# Side-chain replacements in a minibinder against PTS lactose/cellobiose transporter subunit IIA

The target was subunit IIA of the PTS lactose/cellobiose transporter from Bacillota.

Target sequence: MEGIELIAFDIISNVGMAKSLAVEALRDVREGKYDEAEKKMNEASECLVKGHHAHTSLIQKEAAGEKVEFSLIIMHAEDQMMAAETIKSLIEEMIEMFKQLNDK

Starting binder sequence: SEIKKPAKKLKKIIKPLIKQQEIFKEIIKKHGKDFSESLRKFMDKQFKEQIEILEYLDDVLKEVIKNQ

A model of the two together, with the target as the first chain:
Amino acid sequence: MEGIELIAFDIISNVGMAKSLAVEALRDVREGKYDEAEKKMNEASECLVKGHHAHTSLIQKEAAGEKVEFSLIIMHAEDQMMAAETIKSLIEEMIEMFKQLNDK
Amino acid sequence: SEIKKPAKKLKKIIKPLIKQQEIFKEIIKKHGKDFSESLRKFMDKQFKEQIEILEYLDDVLKEVIKNQ
Repeated sequence: MEGIELIAFDIISNVGMAKSLAVEALRDVREGKYDEAEKKMNEASECLVKGHHAHTSLIQKEAAGEKVEFSLIIMHAEDQMMAAETIKSLIEEMIEMFKQLNDK
Repeated sequence: SEIKKPAKKLKKIIKPLIKQQEIFKEIIKKHGKDFSESLRKFMDKQFKEQIEILEYLDDVLKEVIKNQ
């Protein structure tokens, strides 16, 4: 796996973990398991940070004068990173909705 | 109820995201023929899982709206 592909893989796997943790947190809230959900959402945030750090390495390569060639796998990694941020935000809003529903 | 209106707003956000992901999946499929088989399978898996997550969220919100 080449250097750019390795960076893209690192982004995709970290943000994929974040998405999985956020979905499980939503399921925890629907079952009334609020402490478990909060822990998973914090872990999801940590995974997103790791994805952003891997992405930053591409920006640093270009700023240092390295030629960063555009590729479909980098585009895929960027897309998956932004999607994971969006999904986590949607789940955060849904968690608050279910807390309100469960408070009945 | 006061939950129904926010749930409808969130659903309106999800639907275009699913369409966007399907378009990106097709772009990768058409233009990624030089990728290794394992890399293609990995990328396809990520799109499929993401669309499944978005569909799950949409279904959950649909159920909330129906029951309110």

All structures and changes in binding described here were predicted computationally, and none was observed experimentally.

## I to F at position 28

In the binder's first helix, I28 rested against target L72. Following its replacement with F, predicted binding was enhanced, and this variant became the parent sequence. F28 kept L72 and also reached target I73 and H76, probably because the broad aromatic ring covered more of this largely nonpolar patch.

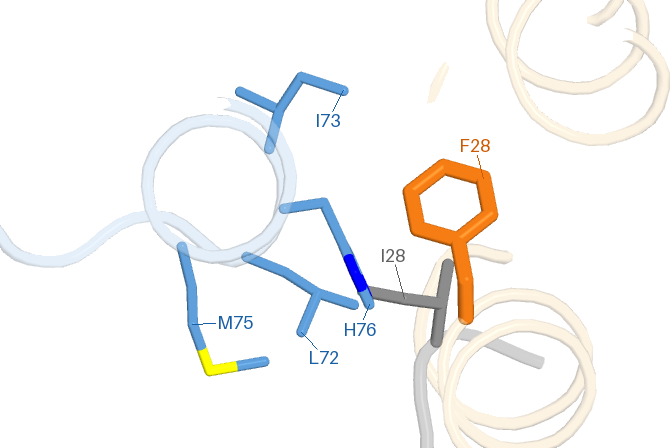
I to F at position 28 beside target L72, I73, M75 and H76, with the old side chain gray, the new one orange and target residues blue. Each close-up shows one of several predicted models, with close polar atoms joined by dashes; only those that persist from model to model count as bonds in the text.

## L to V at position 57

L57, in the binder's second helix, packed against target I91 and M94. After replacement with V, the binder was predicted to bind more loosely, so L was retained. V57 touched the same residues, but binder L61 lost target M97 and binder V64 lost target L101. The shorter side chain may have filled this hydrophobic site less well.

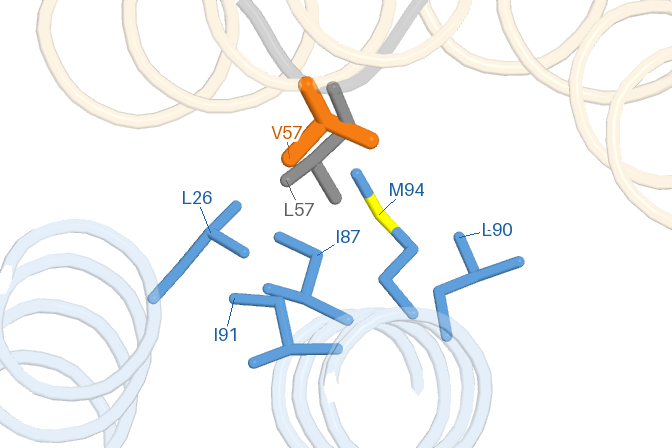
L to V at position 57, with target L26, I87, L90, I91 and M94.

## F to L at position 28

The parent's F28 lay against target L72, I73 and H76. With L in its place, the binder was expected to bind less avidly, and F stayed. L28 made no persistent target contact, again suggesting that hydrophobicity alone could not substitute for the ring's reach.

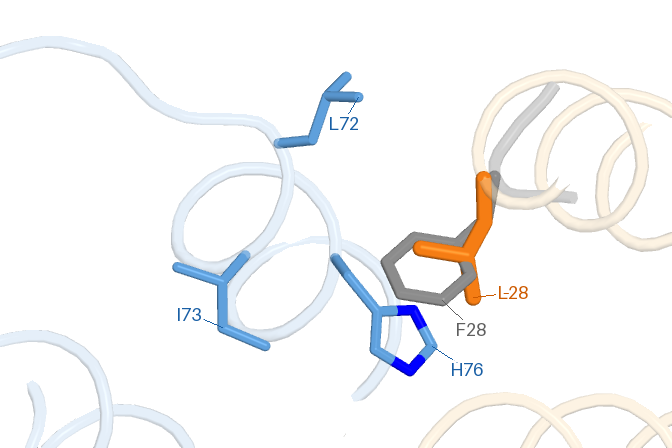
F to L at position 28, with target L72, I73 and H76.

## F to M at position 24

F24, in the first helix, contacted target H76 and D79. Once M was introduced, the modelled interaction was preserved at about the parent's level, and the parent was kept. M24 made the same contacts, although binder F28 lost target L72. A flexible nonpolar chain apparently sufficed here.

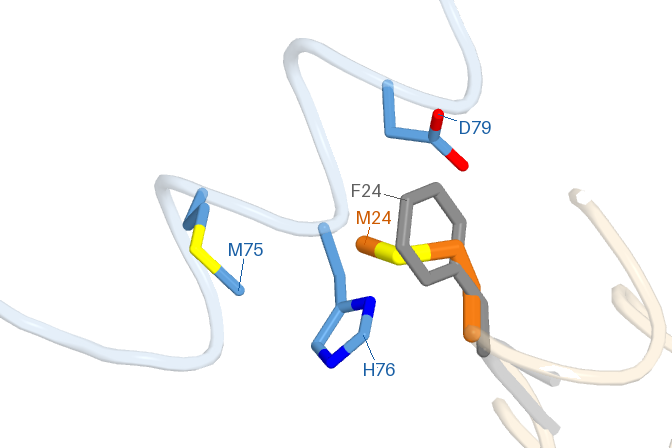
F to M at position 24, with target M75, H76 and D79.

## F to L at position 35

In the binder's loop, F35 touched target E5, L72 and I73. On replacement with L, predicted binding stayed essentially put, and the variant was set aside. L35 retained E5 and I73 but not L72, so the ring appeared dispensable.

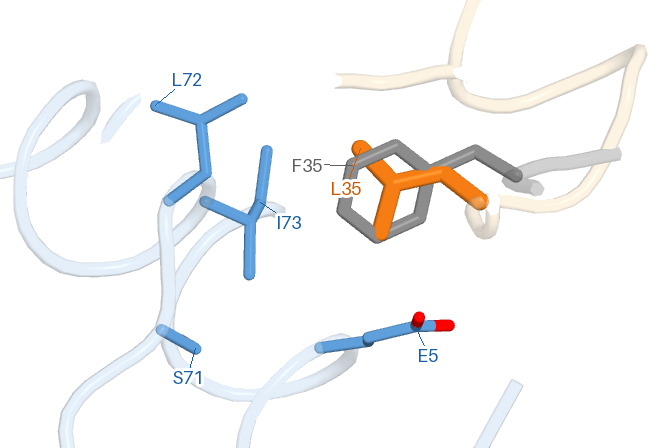
F to L at position 35, with target E5, S71, L72 and I73.

## L to F at position 17 and F to L at position 24

In the first helix, L17 only grazed target T86 and L90, while F24 contacted target H76 and D79. In terms of predicted binding, the paired replacement was neither a gain nor a loss, and the parent stood. F17 packed against target A83, T86 and I87, and L24 kept the old contacts, but binder Q21 lost its hydrogen bond to target Q80. These effects may have offset one another.

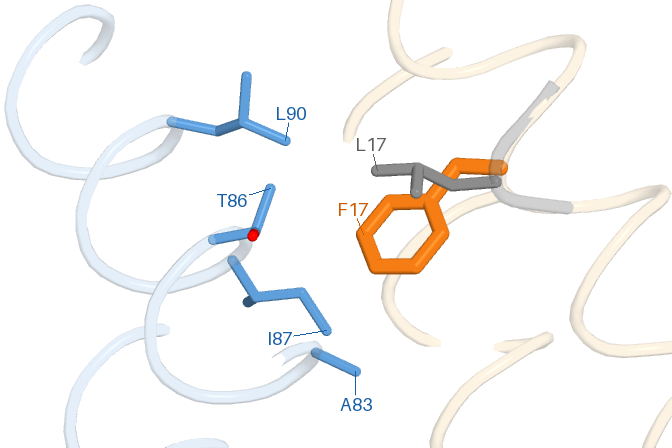
L to F at position 17, with target A83, T86, I87 and L90.

## A to E at position 7 and L to G at position 17

A7, also in the first helix, packed against target M97, and L17 brushed target T86 and L90. Following both replacements, predicted binding was greatly reduced, and neither was kept. E7 only skimmed target R27, G17 had no lasting contact, and binder I3 lost target M97 and Q100. A charge at a nonpolar contact and a helix-destabilizing glycine were both plausible causes, but could not be separated.

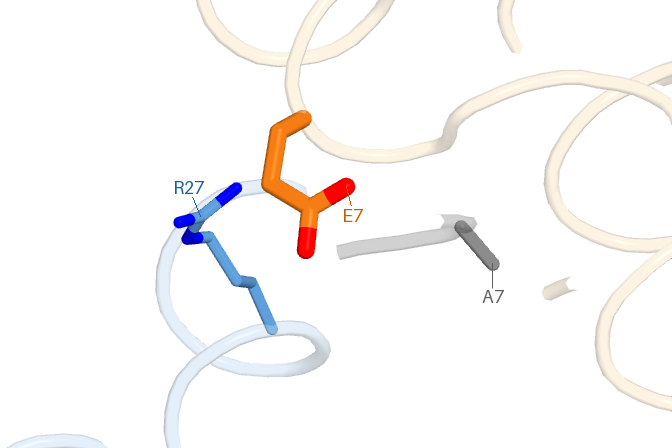
A to E at position 7, with target R27 and the old binder superimposed on the new pose.

## L to M at position 57

The parent's L57 sat against target I91 and M94. After replacement with M, the binder was predicted to bind much as before, so L remained. M57 additionally reached target I87 and L90. Together with the V variant, this suggested that the site needed about the length of leucine and gained little from more.

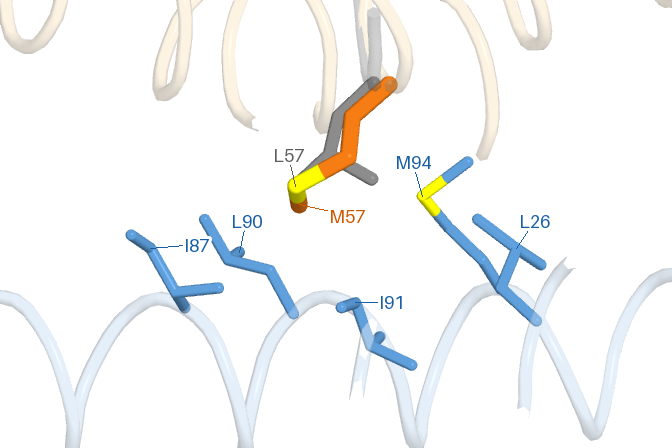
L to M at position 57, with target L26, I87, L90, I91 and M94.

## Q to N at position 50

Q50, in the second helix, hydrogen-bonded to target K19 and packed against it and target I87. With N there, the binder was expected to bind more avidly, and this variant became the parent sequence. N50 kept the K19 bond and I87 contact and added a hydrogen bond to target Q80, while binder Q21 lost its own bond to Q80. The shorter amide seemed better placed to bridge the two polar side chains.

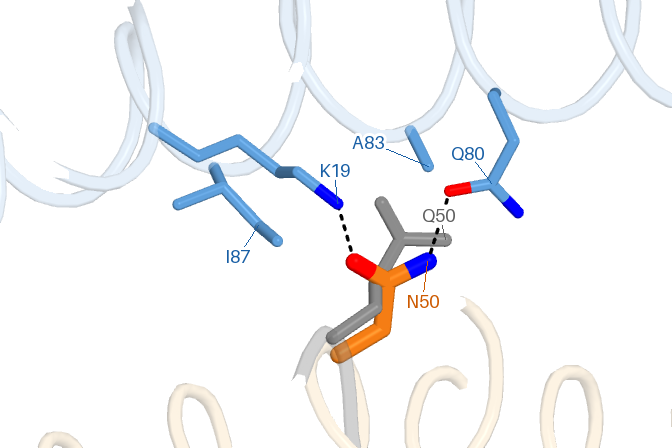
Q to N at position 50, with target K19, Q80, A83 and I87.

## I to A at position 23

I23, in the first helix, had no consistent target contact. Once it was shortened to A, the modelled interaction was essentially preserved, and the parent was retained. A23 likewise stayed clear of the target, which probably explained the tolerance.

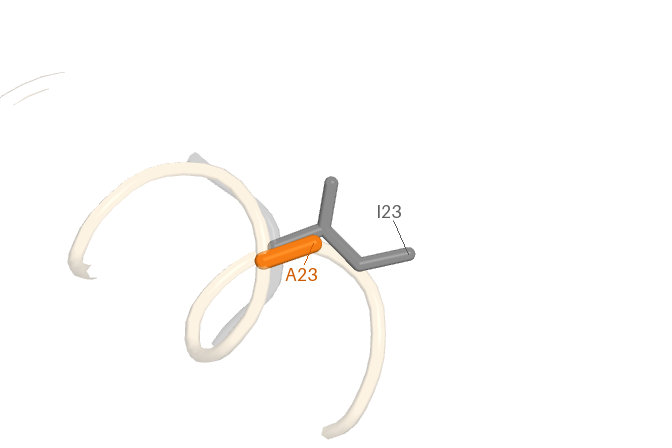
I to A at position 23, with no target residue close enough to draw.

## N to R at position 67

N67, near the end of the second helix, made no stable target contact. On replacement with R, predicted binding held roughly steady, and N was kept. R67 reached target F98 and N102, but apparently too lightly to matter.

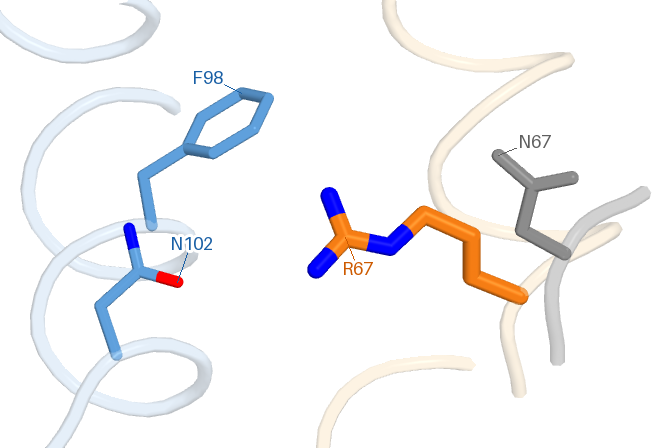
N to R at position 67, with target F98 and N102.

## F to M at position 24, alongside N50

In the parent carrying N50, binder F24 packed only against target D79. For predicted binding, M was again neither a gain nor a loss, and was not adopted. M24 kept the D79 contact, consistent with a position that did not require a ring.

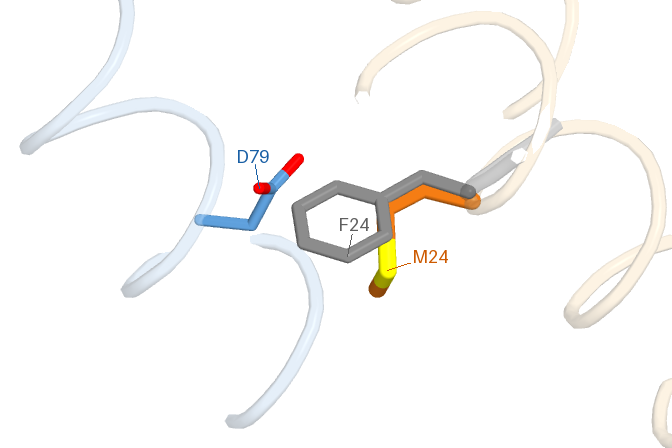
F to M at position 24, with target D79.

## I to L at position 53

I53, in the second helix, packed against target K19, V23 and I87. Following replacement with L, predicted binding was sharply reduced, so I was retained. L53 touched the same residues, leaving the size of the loss unexplained by its own contacts. Elsewhere, binder Q46 lost its hydrogen bond to target H76 and its packing on target Q80, and binder F28 lost target M75. The altered branching may have shifted how the helix sat.

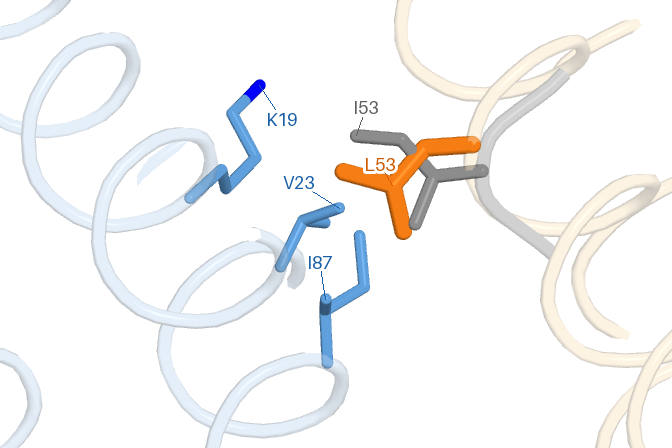
I to L at position 53, with target K19, V23 and I87.

## F to P at position 35

In this parent, loop residue F35 rested on target L72. After replacement with P, the binder was predicted to bind more loosely, and the variant was discarded. P35 touched target I73 instead, and binder S36 formed hydrogen bonds to target E5, but the binder's F28 lost target M75 and its Q46 lost the bond to target H76. Since L had been tolerated, proline's constrained backbone was a likelier cause than removal of the ring.

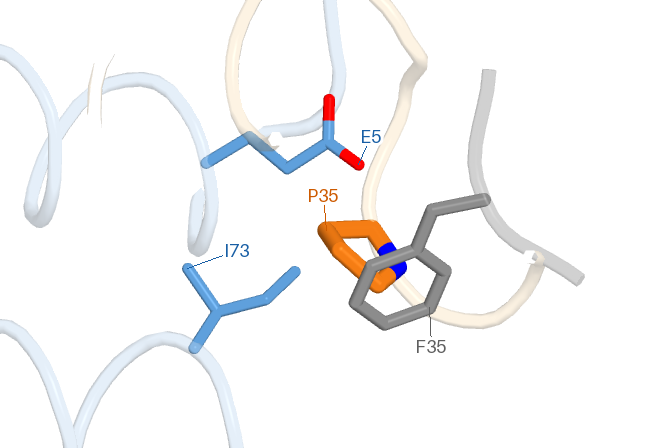
F to P at position 35, with target E5 and I73 and the old binder superimposed on the new pose.

## I to V at position 3 and V to I at position 64

Near the binder's two ends, I3 contacted target Q100 and L101, and V64 contacted target F98. With both replacements, the binder was expected to bind more avidly, and the pair entered the parent sequence. V3 added target M97, I64 kept F98, and binder Y56 gained target L26. Redistributing bulk may have improved the fit, although neither replacement could be credited alone.

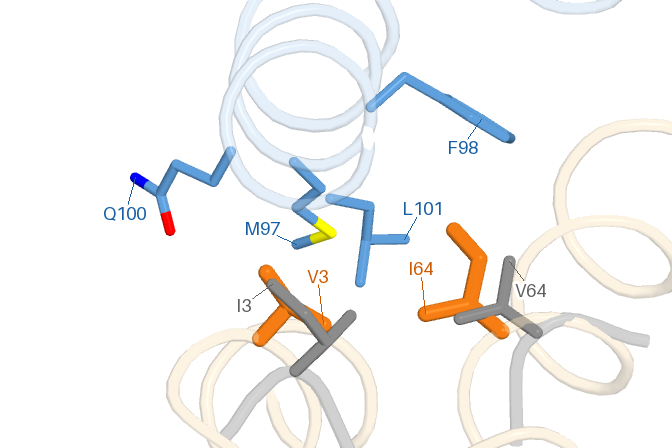
I to V at position 3 and V to I at position 64, with target M97, F98, Q100 and L101.

## H to R at position 31

H31, late in the first helix, made only glancing contact with target L72. Once R was introduced, the modelled interaction remained close to the parent's, and H stayed. R31 packed against L72, but this peripheral contact seemingly added little.

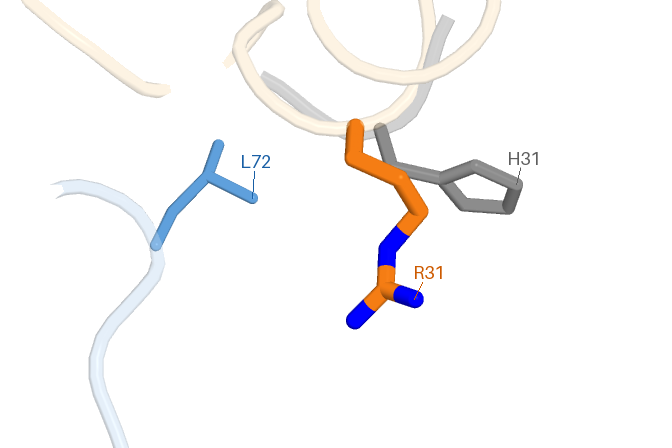
H to R at position 31, with target L72.

## Q to N at position 21

Q21, in the first helix, lightly touched target Q80 and A83. On replacement with N, predicted binding went down, so Q was kept. N21 had no sustained target contact, binder F28 lost target L72 and M75, and binder Q46 lost its bond to target H76. Shorter reach, or asparagine's weaker helix preference, may have unsettled this region.

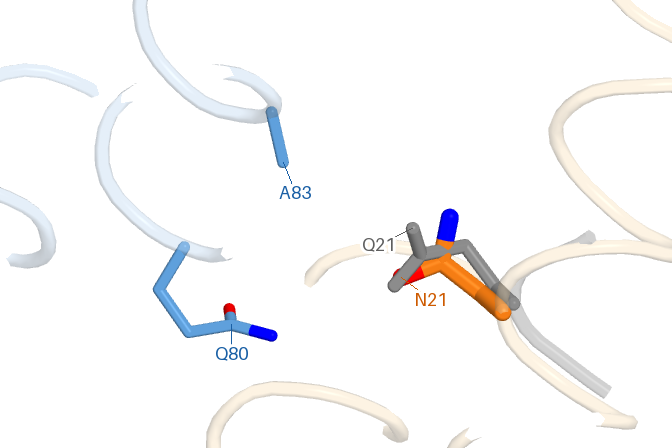
Q to N at position 21, with target Q80 and A83.

## E to D at position 49

E49, in the second helix, had no regular target contact. In predicted binding, D was neither a gain nor a loss, and the parent was unchanged. D49 also stayed off the interface and conserved the charge, which probably accounted for the result.

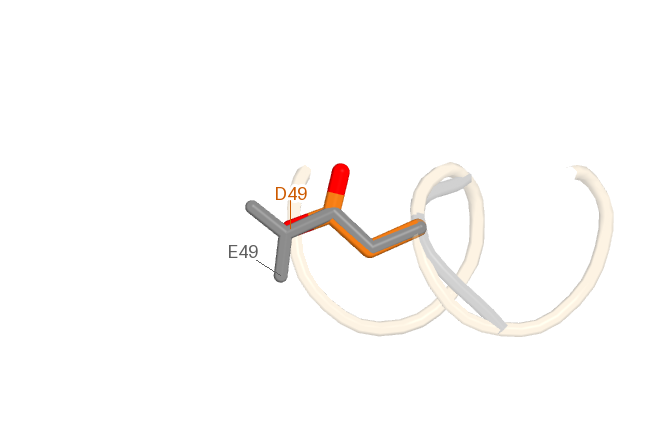
E to D at position 49, with no target residue close enough to draw.

## The resulting design and the target's preferences

The best design carried I to V at position 3, I to F at position 28, Q to N at position 50 and V to I at position 64. Its interface was modelled with confidence, and its predicted binding far exceeded that of the starting design.

Final binder sequence: SEVKKPAKKLKKIIKPLIKQQEIFKEIFKKHGKDFSESLRKFMDKQFKENIEILEYLDDVLKEIIKNQ

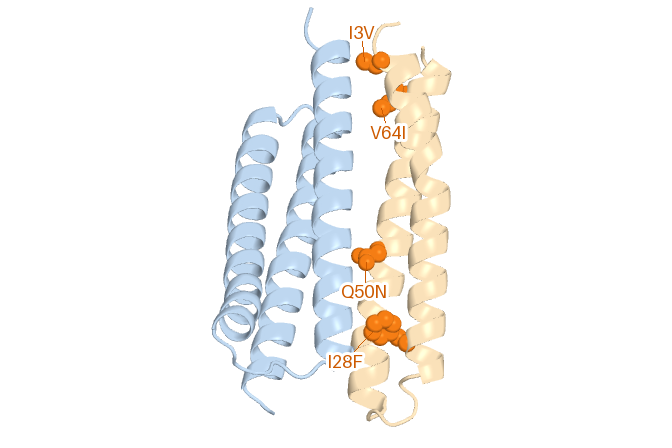
The final complex, with the target pale blue, the binder pale orange and side chains differing from the start shown as orange spheres.

The predictions favored an extended hydrophobic interface with a few well-placed polar groups. The preferred binder residues were aromatic F28 against target L72, M75 and H76; a short amide, N50, between target K19 and Q80; β-branched I53 against target V23 and I87; and L or M at position 57 against target L90, I91 and M94. V3 and I64 were favored as a pair against target M97, F98, Q100 and L101.

Other modelled contacts were never tested by replacement. They included binder F42, M43, F47, V60 and L61 in packing roles, hydrogen bonds from binder Q46 and Y56 to target H76 and R30 respectively, and a salt bridge from binder E63 to target R30.

Binder positions 24 and 35 tolerated some nonaromatic hydrophobic side chains, and the replacements at 23, 31, 49 and 67 mattered little. The predictions argued against I or L at 28, V at 57, N at 21 and P at 35, and most strongly against L at 53 and the combination of E at 7 with G at 17.